# Minibinder variants against bacterial 6,7-dimethyl-8-ribityllumazine synthase

Target: MKCKEYSGRLNAQGLRFGLVVSRHNDLFTGQLLKGALDCLARHGADEKNIEIVWVPGAFEQPLAIRKLAQTGRFDALVALGAVVQGATPHAGLINAQVARALTQISLETGLPVADGIVAADNLDQAIERCGSKAGNRGWHAAQTAIEMAALMKAIG

Starting binder: MFEDFEDYREREIREYAKQLIKRFQRLRKRMRKSRKGDGGGSRELRKQLRKALMLLRMFLEYVADFFEEEEEYEEDEDEDERFFRRRR

Predicted starting complex, target first:
């Protein structure tokens, strides 16, 4: 039995991206941004089609993401942030609330929003999730954004 | 408010420098104990070294960016002073 299948190709050529980056914990979020940009470049994105927006912290991510989504200028958005337990009291609550808001915005606007916000229990987790190519959550979030943008176009 | 932003980064540099020093001190101790033949100890030592090196790389990039931004700020300030002096 052969069913019709849709998948997003990992080809960012011609796609437009908005990256929203938190300044809080910017040693880590800078690495997440570098990872995301590397992923986009390796998949053919044009730098003129990438816009970068800086916000104070993870809590400000949903409003900026919503503003960008409403412009109609993008095929996908990527949230990049780092919330480390101990450096940010109530990190788990913040991460859960932000993730819910990003999902809501994506559903309301029909625009893919990739969650590249690292929620780390300690410094070792943050190092692993921001500091290696294999573990860089910004890189993987950008890859998800490419695939979802392509998938949305394929479904039509 | 540039003072809040620069104070934040300087504070972060000091905190991560402390973390790096502690990590390498612990590694130095473990390297003495785990010098030979222990496959499990050797694997754990390598994991800890890898994490310390990843933090060090991120830290060096972070510090380099901070000093680069500081140089640009000082150059811009000097240029503004020269401009105002000429207008006198």
């Amino acid at each position: 039995m052969k069913c019709k299948e849709y998948s997003g190709r990992l080809n960012a050529q011609g796609l437009r991206f908005g990256l929203v980056v938190s300044r809080h914990n910017d040693l880590f979020t800078g690495q997440l941004l570098k990872g995301a940009l590397d992923c986009l470049a390796r998949h053919g994105a044009d730098e003129k089609n990438i816009e970068i927006v800086w916000v104070p912290g993870a809590f400000e991510q949903p409003l900026a993401i919503r503003k960008l989504a409403q412009t109609g200028r993008f095929d996908a958005l990527v949230a990049l942030g780092a919330v480390v337990q101990g450096a940010t009291p109530h990190a788990g609550l913040i991460n859960a609330q932000v993730a819910r808001a990003l999902t809501q915005i994506s559903l309301e606007t029909g625009l893919p929003v990739a969650d590249g916000i690292v929620a780390a229990d300690n410094l070792d987790q943050a190092i692993e999730r921001c500091g290696s190519k294999a573990g860089n959550r910004g890189w993987h979030a950008a890859q998800t954004a490419i695939e979802m943008a392509a998938l949305m176009k394929a479904i039509g | 408010m540039f003072e809040d932003f620069e104070d934040y980064r300087e504070r972060e540099i000091r905190e991560y420098a402390k973390q790096l020093i502690k990590r390498f001190q612990r590694l130095r101790k473990r390297m003495r104990k785990s010098r030979k033949g222990d496959g499990g100890g050797s694997r754990e030592l390598r994991k800890q070294l890898r994490k310390a090196l990843m933090l060090l790389r991120m830290f060096l990039e972070y510090v380099a960016d901070f000093f680069e931004e500081e140089e640009e700020y000082e150059e811009d300030e000097d240029e503004d002073e020269r401009f105002f002096r000429r207008r006198r």

All structures and binding outcomes here are computed predictions, not measurements.

## Variant 1: K47→H and R87→L

Binder K47, in helix 2, and R87, in the tail, have no lasting contact with the target. Predicted binding is essentially unchanged, and the starting design remains the running best. Neither new side chain engages the target, which probably explains the indifference.

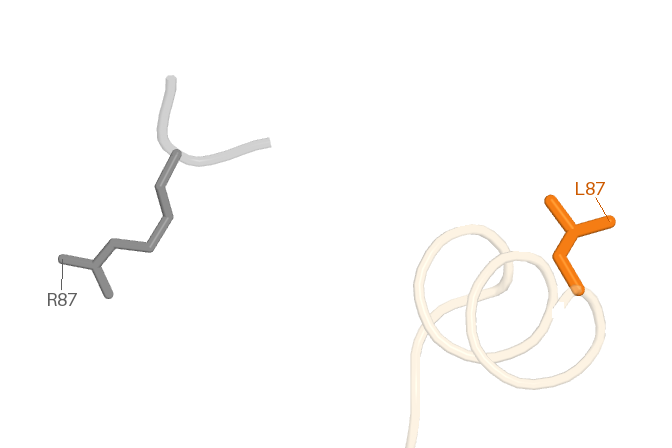
R87→L with no target residue nearby; close-ups show old side chains in gray, new ones in orange and target residues in blue. These views use one predicted model apiece and draw its polar contacts as dashes; the description keeps to bonds found in a majority of the models.

## Variant 2: R9→K and Y62→V

R9, in helix 1, forms a salt bridge with target D26. Y62, in helix 2, hydrogen-bonds to D26 and rests against it and target L27. The pair is predicted to weaken binding greatly and is dropped. No reliable bound structure emerges. Altering both partners of D26 together may be the problem.

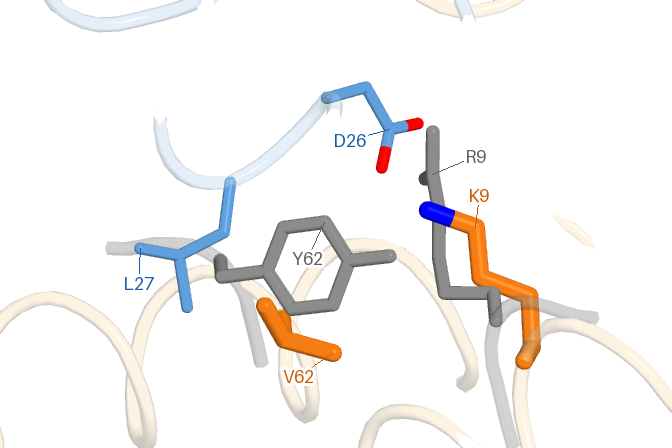
Y62→V and R9→K beside target D26 and L27.

## Variant 3: Y8→E and R57→E

Y8, in helix 1, hydrogen-bonds to the backbone of target N25, and R57, in helix 2, to target Q31 and the G131 backbone. The result is a predicted loss, so neither swap stays. Both glutamates lack stable contacts, plausibly because a carboxylate cannot donate hydrogen bonds as the old side chains can.

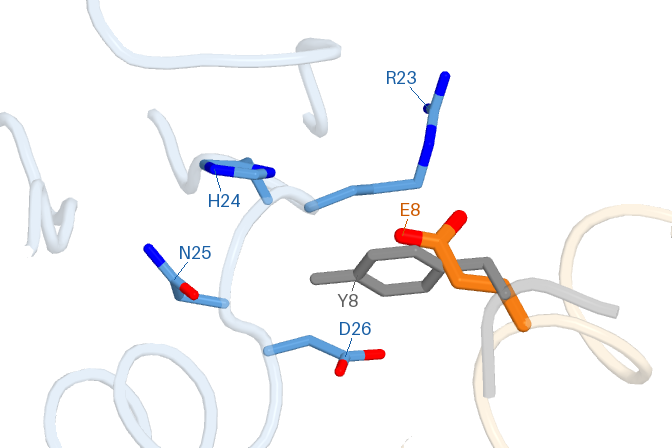
Y8→E near target R23, H24, N25 and D26.

## Variant 4: L55→Y and E61→D

In helix 2, L55 lies against target I127, while E61 hydrogen-bonds to target Q31 and pairs with K34. Predicted binding holds level, and the running best stands.

Y55 covers target L27, L123 and I127, while the shorter D61 keeps Q31 but misses K34. Binder Y16 trades target F28 for hydrogen bonds to D26 and the L27 backbone, and binder Q19 leaves L123. These changes may cancel.

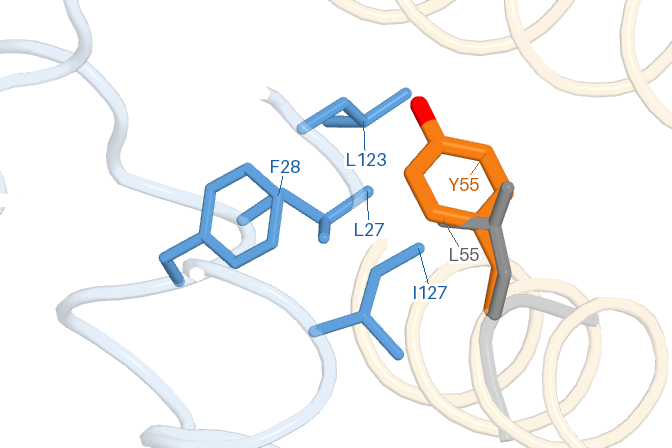
L55→Y among target L27, F28, L123 and I127.

## Variant 5: R57→L and E61→P

Binder R57 and E61 share target Q31 and reach G131 and K34, respectively. A large predicted loss rules out these swaps. The model cannot place the binder with confidence. Neither new side chain can replace the polar bonds, and proline probably distorts helix 2.

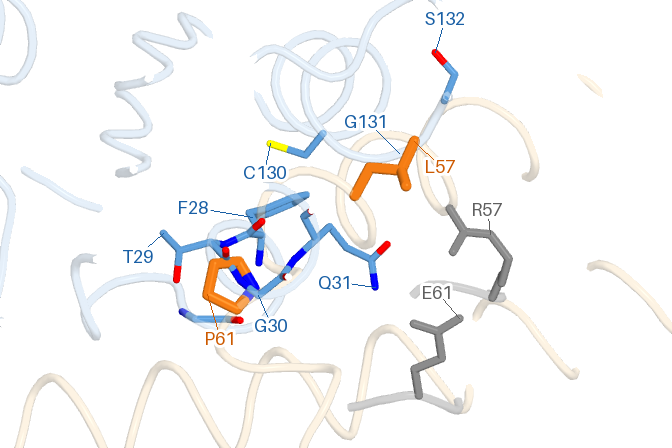
E61→P and R57→L near target residues including Q31 and G131.

## Variant 6: Y8→E and M54→Q

Y8 bonds to the target's N25 backbone, and M54, in helix 2, spreads over target I127, E128, G131 and S132. This variant is predicted to weaken binding sharply and is set aside.

E8 finds no partner, Q54 retains only I127, and binder R50 loses its salt bridge to E128. A polar amide may suit this patch poorly, though the swap at position 8 could share the blame.

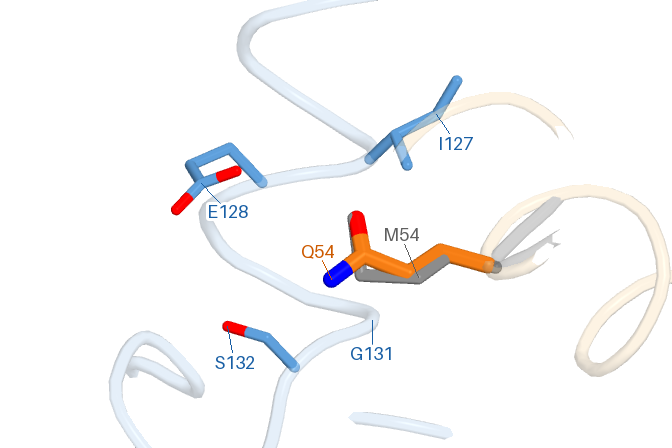
M54→Q beside target I127, E128, G131 and S132.

## Variant 7: R9→A and L55→V

R9 pairs with target D26, and L55 touches target I127. The predicted loss is large, and the running best is retained. No trustworthy complex is obtained. Alanine removes the charge, while valine has less reach than leucine and favors helices less; either could contribute.

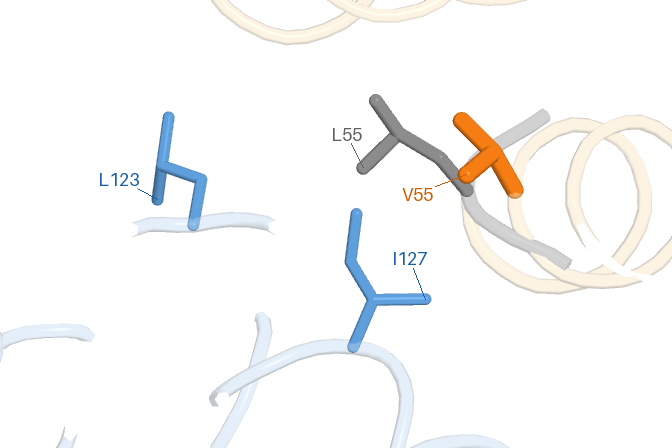
L55→V near target L123 and I127.

## Variant 8: M58→E and Y62→Q

M58, in helix 2, nestles among target L27, F28, Q31, I127 and G131, while Y62 meets D26 and L27. The swaps are predicted to weaken binding severely and are discarded. The binding geometry becomes uncertain. Burying a charge in the largely nonpolar site around position 58 is a likely cost, although Y62 is lost too.

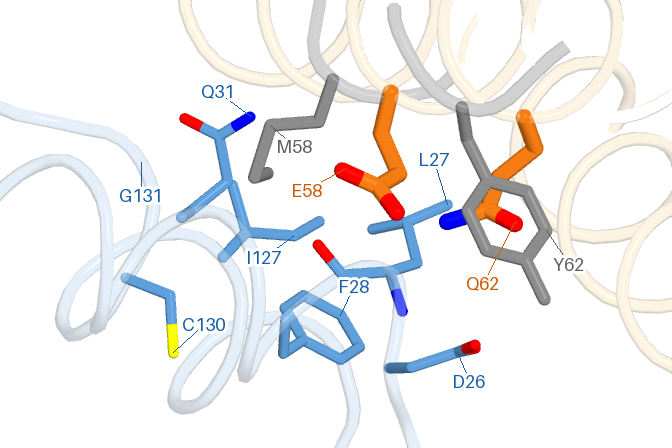
M58→E and Y62→Q with target residues including D26, L27, F28 and I127.

## Variant 9: F5→E and R9→K

F5, in helix 1, leans on target R23, and R9 pairs with target D26. There is no appreciable predicted change, so the running best stays.

E5 only grazes target R23, suggesting that the phenylalanine contact matters little. K9 preserves the salt bridge, so R9→K alone seems unlikely to explain variant 2.

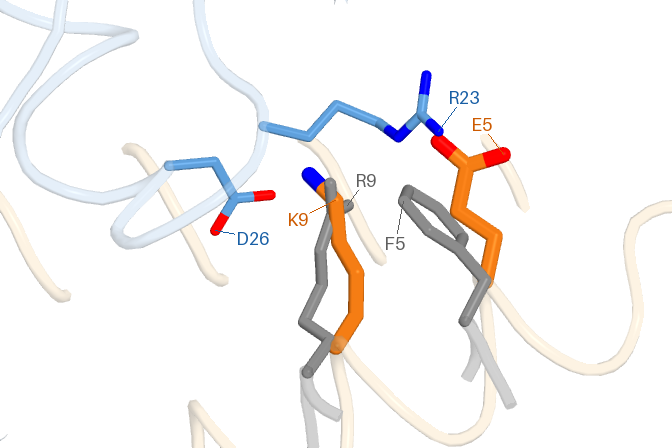
R9→K and F5→E beside target R23 and D26.

## Variant 10: Q19→F and L55→W

Q19, in helix 1, touches target L123, and L55 touches target I127. A steep predicted loss follows, and neither swap is kept. The model settles on no dependable arrangement. Since tyrosine fits at position 55, the larger tryptophan, the added ring at 19, or both may crowd this surface.

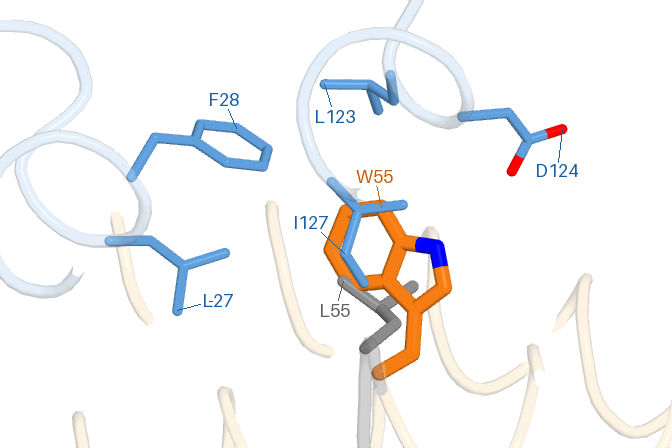
L55→W among target L27, F28, L123, D124 and I127.

## Variant 11: R23→Y and Y62→V

Binder R23, in helix 1, forms a salt bridge with target D124, while Y62 engages target D26 and L27. Predicted binding is about the same, leaving the running best in place.

Y23 hydrogen-bonds to D124 and lies against it, L123 and I127; V62 keeps only L27. Binder Y16 leaves target F28 to bond with D26, and binder K51 gains I127, while the Q19–L123 and R50–E128 binder–target contacts lapse. The new contacts may compensate, so the cost of Y62→V appears to depend on its surroundings.

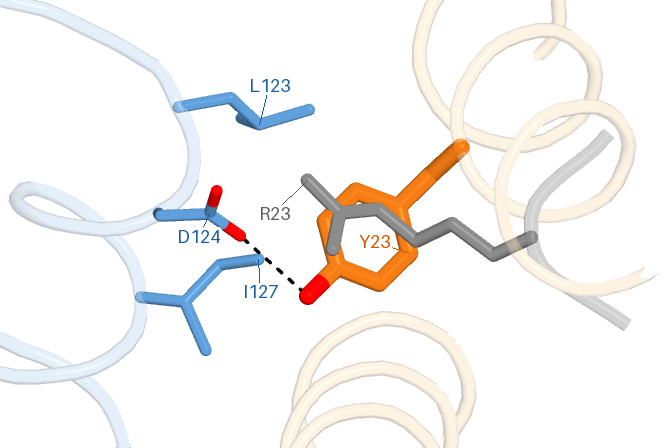
Binder R23→Y beside target L123, D124 and I127.

## Variant 12: L55→F and R57→P

L55 rests on target I127, and R57 bonds to target Q31 and G131. The combination is predicted to weaken binding and is not adopted.

F55 reaches both L27 and I127, and binder E61 now packs against target K34, but P57 holds nothing. Lost hydrogen bonds and a proline within the helix probably outweigh the extra packing.

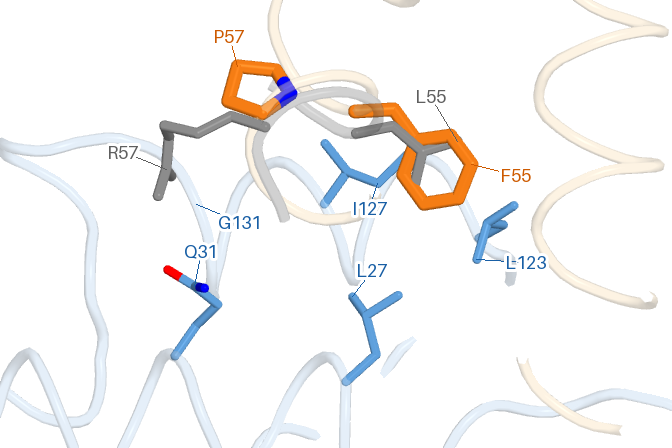
L55→F and R57→P near target L27, Q31, L123, I127 and G131.

## Variant 13: R50→L and Y62→I

R50, in helix 2, pairs with target E128, and Y62 contacts target D26 and L27. The variant brings a large predicted loss and is abandoned. Its placement on the target is unresolved. Both swaps remove partners for acidic target residues, perhaps with nothing to compensate.

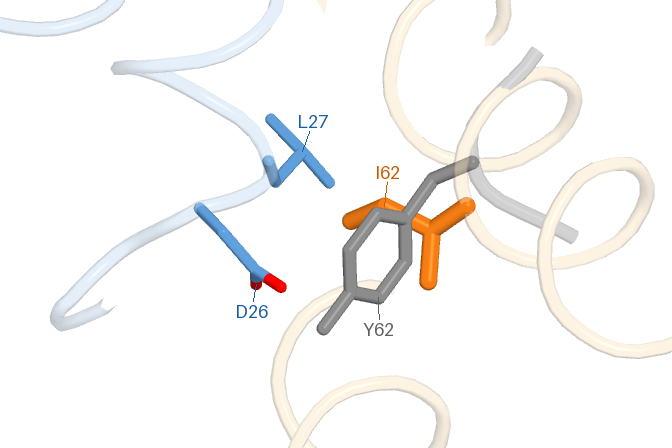
Y62→I beside target D26 and L27.

## Variant 14: F84→Y and R85→V

F84 and R85 lie in the binder's tail, without persistent target contacts. The swaps yield a predicted gain, and this variant becomes the running best. Neither new residue engages the target, and binder R9 loses its salt bridge to D26, so the contacts do not explain the gain.

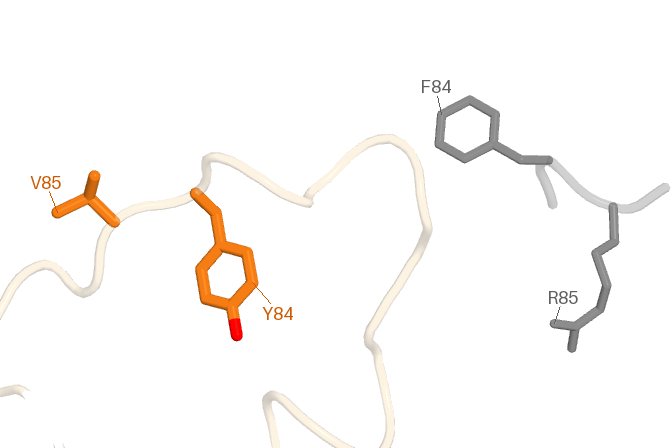
F84→Y and R85→V, with no target residue close enough to draw.

## Variant 15: Y16→Q and R57→V

Y16, in helix 1, covers target L27 and F28, and R57 bonds to target Q31 and G131. Against the new running best, the pair is predicted to weaken binding greatly and is dropped.

Q16 keeps only L27, V57 has no steady partner, and binder Q19 slips off target L123. The loss of aromatic packing and of hydrogen bonds may both count.

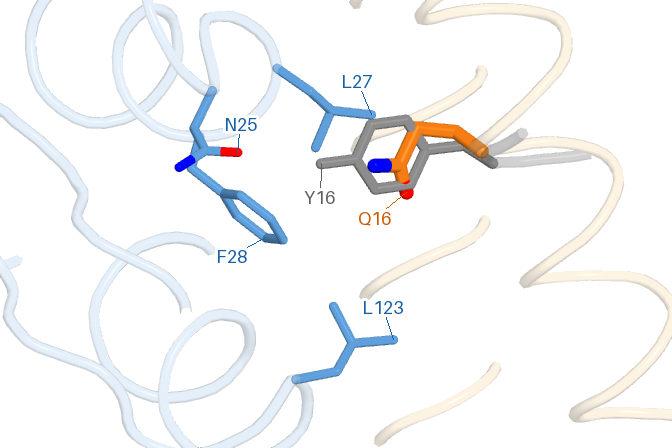
Y16→Q near target N25, L27, F28 and L123.

## Variant 16: R9→L and R87→L

In the running best, R9 only brushes target D26, and R87 has no regular contact. The predicted loss is large, so both arginines stay.

Neither leucine engages the target. Binder E12 now sits near the like-charged D26, and binder Y16 abandons F28 for hydrogen bonds to D26 and its backbone. R87→L appears harmless in variant 1, so position 9 is the likelier cause: its positive charge may buffer the neighboring acids even without a firm salt bridge.

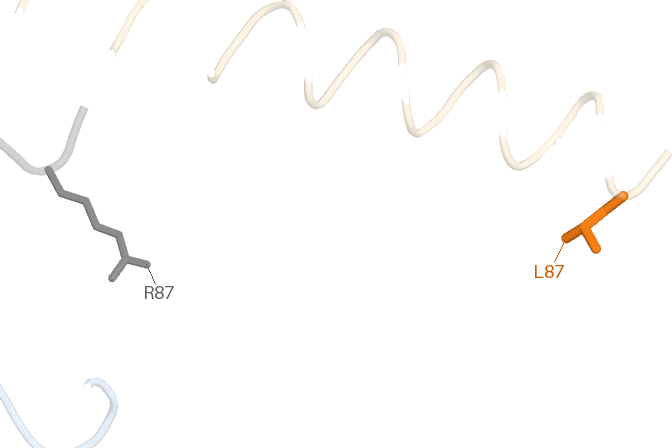
R87→L, with no target residue within drawing range.

## Variant 17: Y16→K and R50→L

Y16 lies across target L27 and F28, while R50 has no steady contact in the running best. This variant is predicted to weaken binding and is not carried forward.

K16 keeps L27 and pairs with target D26 but loses F28, and binder E12 again approaches D26. L50 has no stable partner. The new salt bridge seems a poor exchange for the ring's packing.

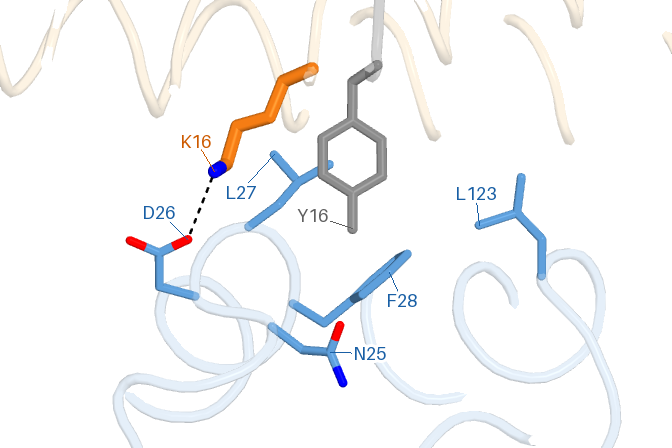
Y16→K among target N25, D26, L27, F28 and L123.

## Variant 18: Q19→E and M54→L

Q19 touches target L123, and M54 now contacts target I127, G131 and S132. The pair is predicted to strengthen binding and becomes the running best.

E19 still meets L123, while L54 keeps I127 and S132 but not G131. Leucine may offer a less flexible nonpolar fit, but the contacts show no clear cause, and neither swap is tested alone.

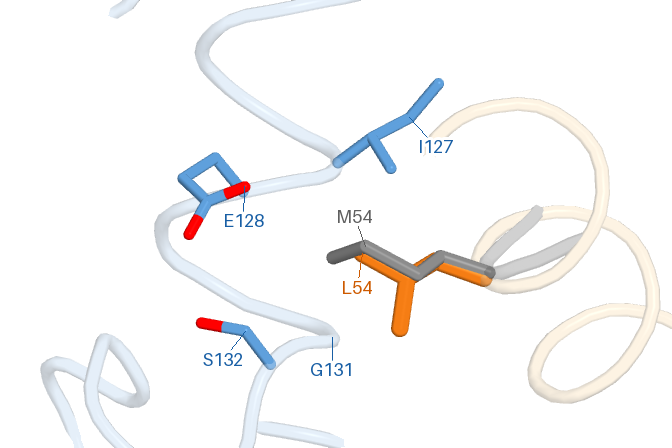
M54→L beside target I127, E128, G131 and S132.

## What the predictions favor

Variant 18 is the best overall, carrying Q19→E, M54→L, F84→Y and R85→V. Its complex is modelled with confidence, and it is predicted to bind more strongly than the starting design.

Final binder: MFEDFEDYREREIREYAKELIKRFQRLRKRMRKSRKGDGGGSRELRKQLRKALLLLRMFLEYVADFFEEEEEYEEDEDEDERFYVRRR

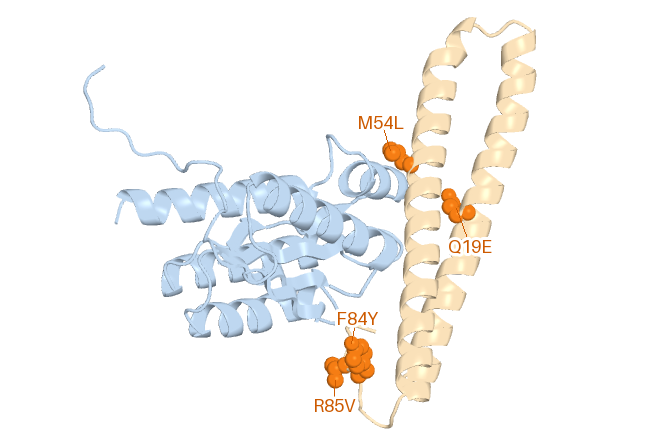
The final complex, with the target pale blue, the binder pale orange and side chains that differ from the start as orange spheres.

The predictions favor a nonpolar center over target L27, F28 and I127: an aromatic ring at binder position 16, methionine at 58, leucine at 54, and leucine or possibly tyrosine at 55. Binder E19 borders this patch at target L123.

Around the center, they favor matched polar partners. Binder R23 and R50 pair with target D124 and E128, and binder E61 and D65 with target K34. Binder E61 also hydrogen-bonds to Q31, R57 to the G131 backbone, and Y62 to D26. Every variant that replaces R57 shows a predicted loss, and a positive charge at position 9 appears worth keeping.

Because the swaps come in pairs, the cautions are inferences. The predictions argue against polar or charged replacements at 16, 54 and 58, proline in helix 2, bulky rings at both 19 and 55, and giving up Y62 without compensating contacts.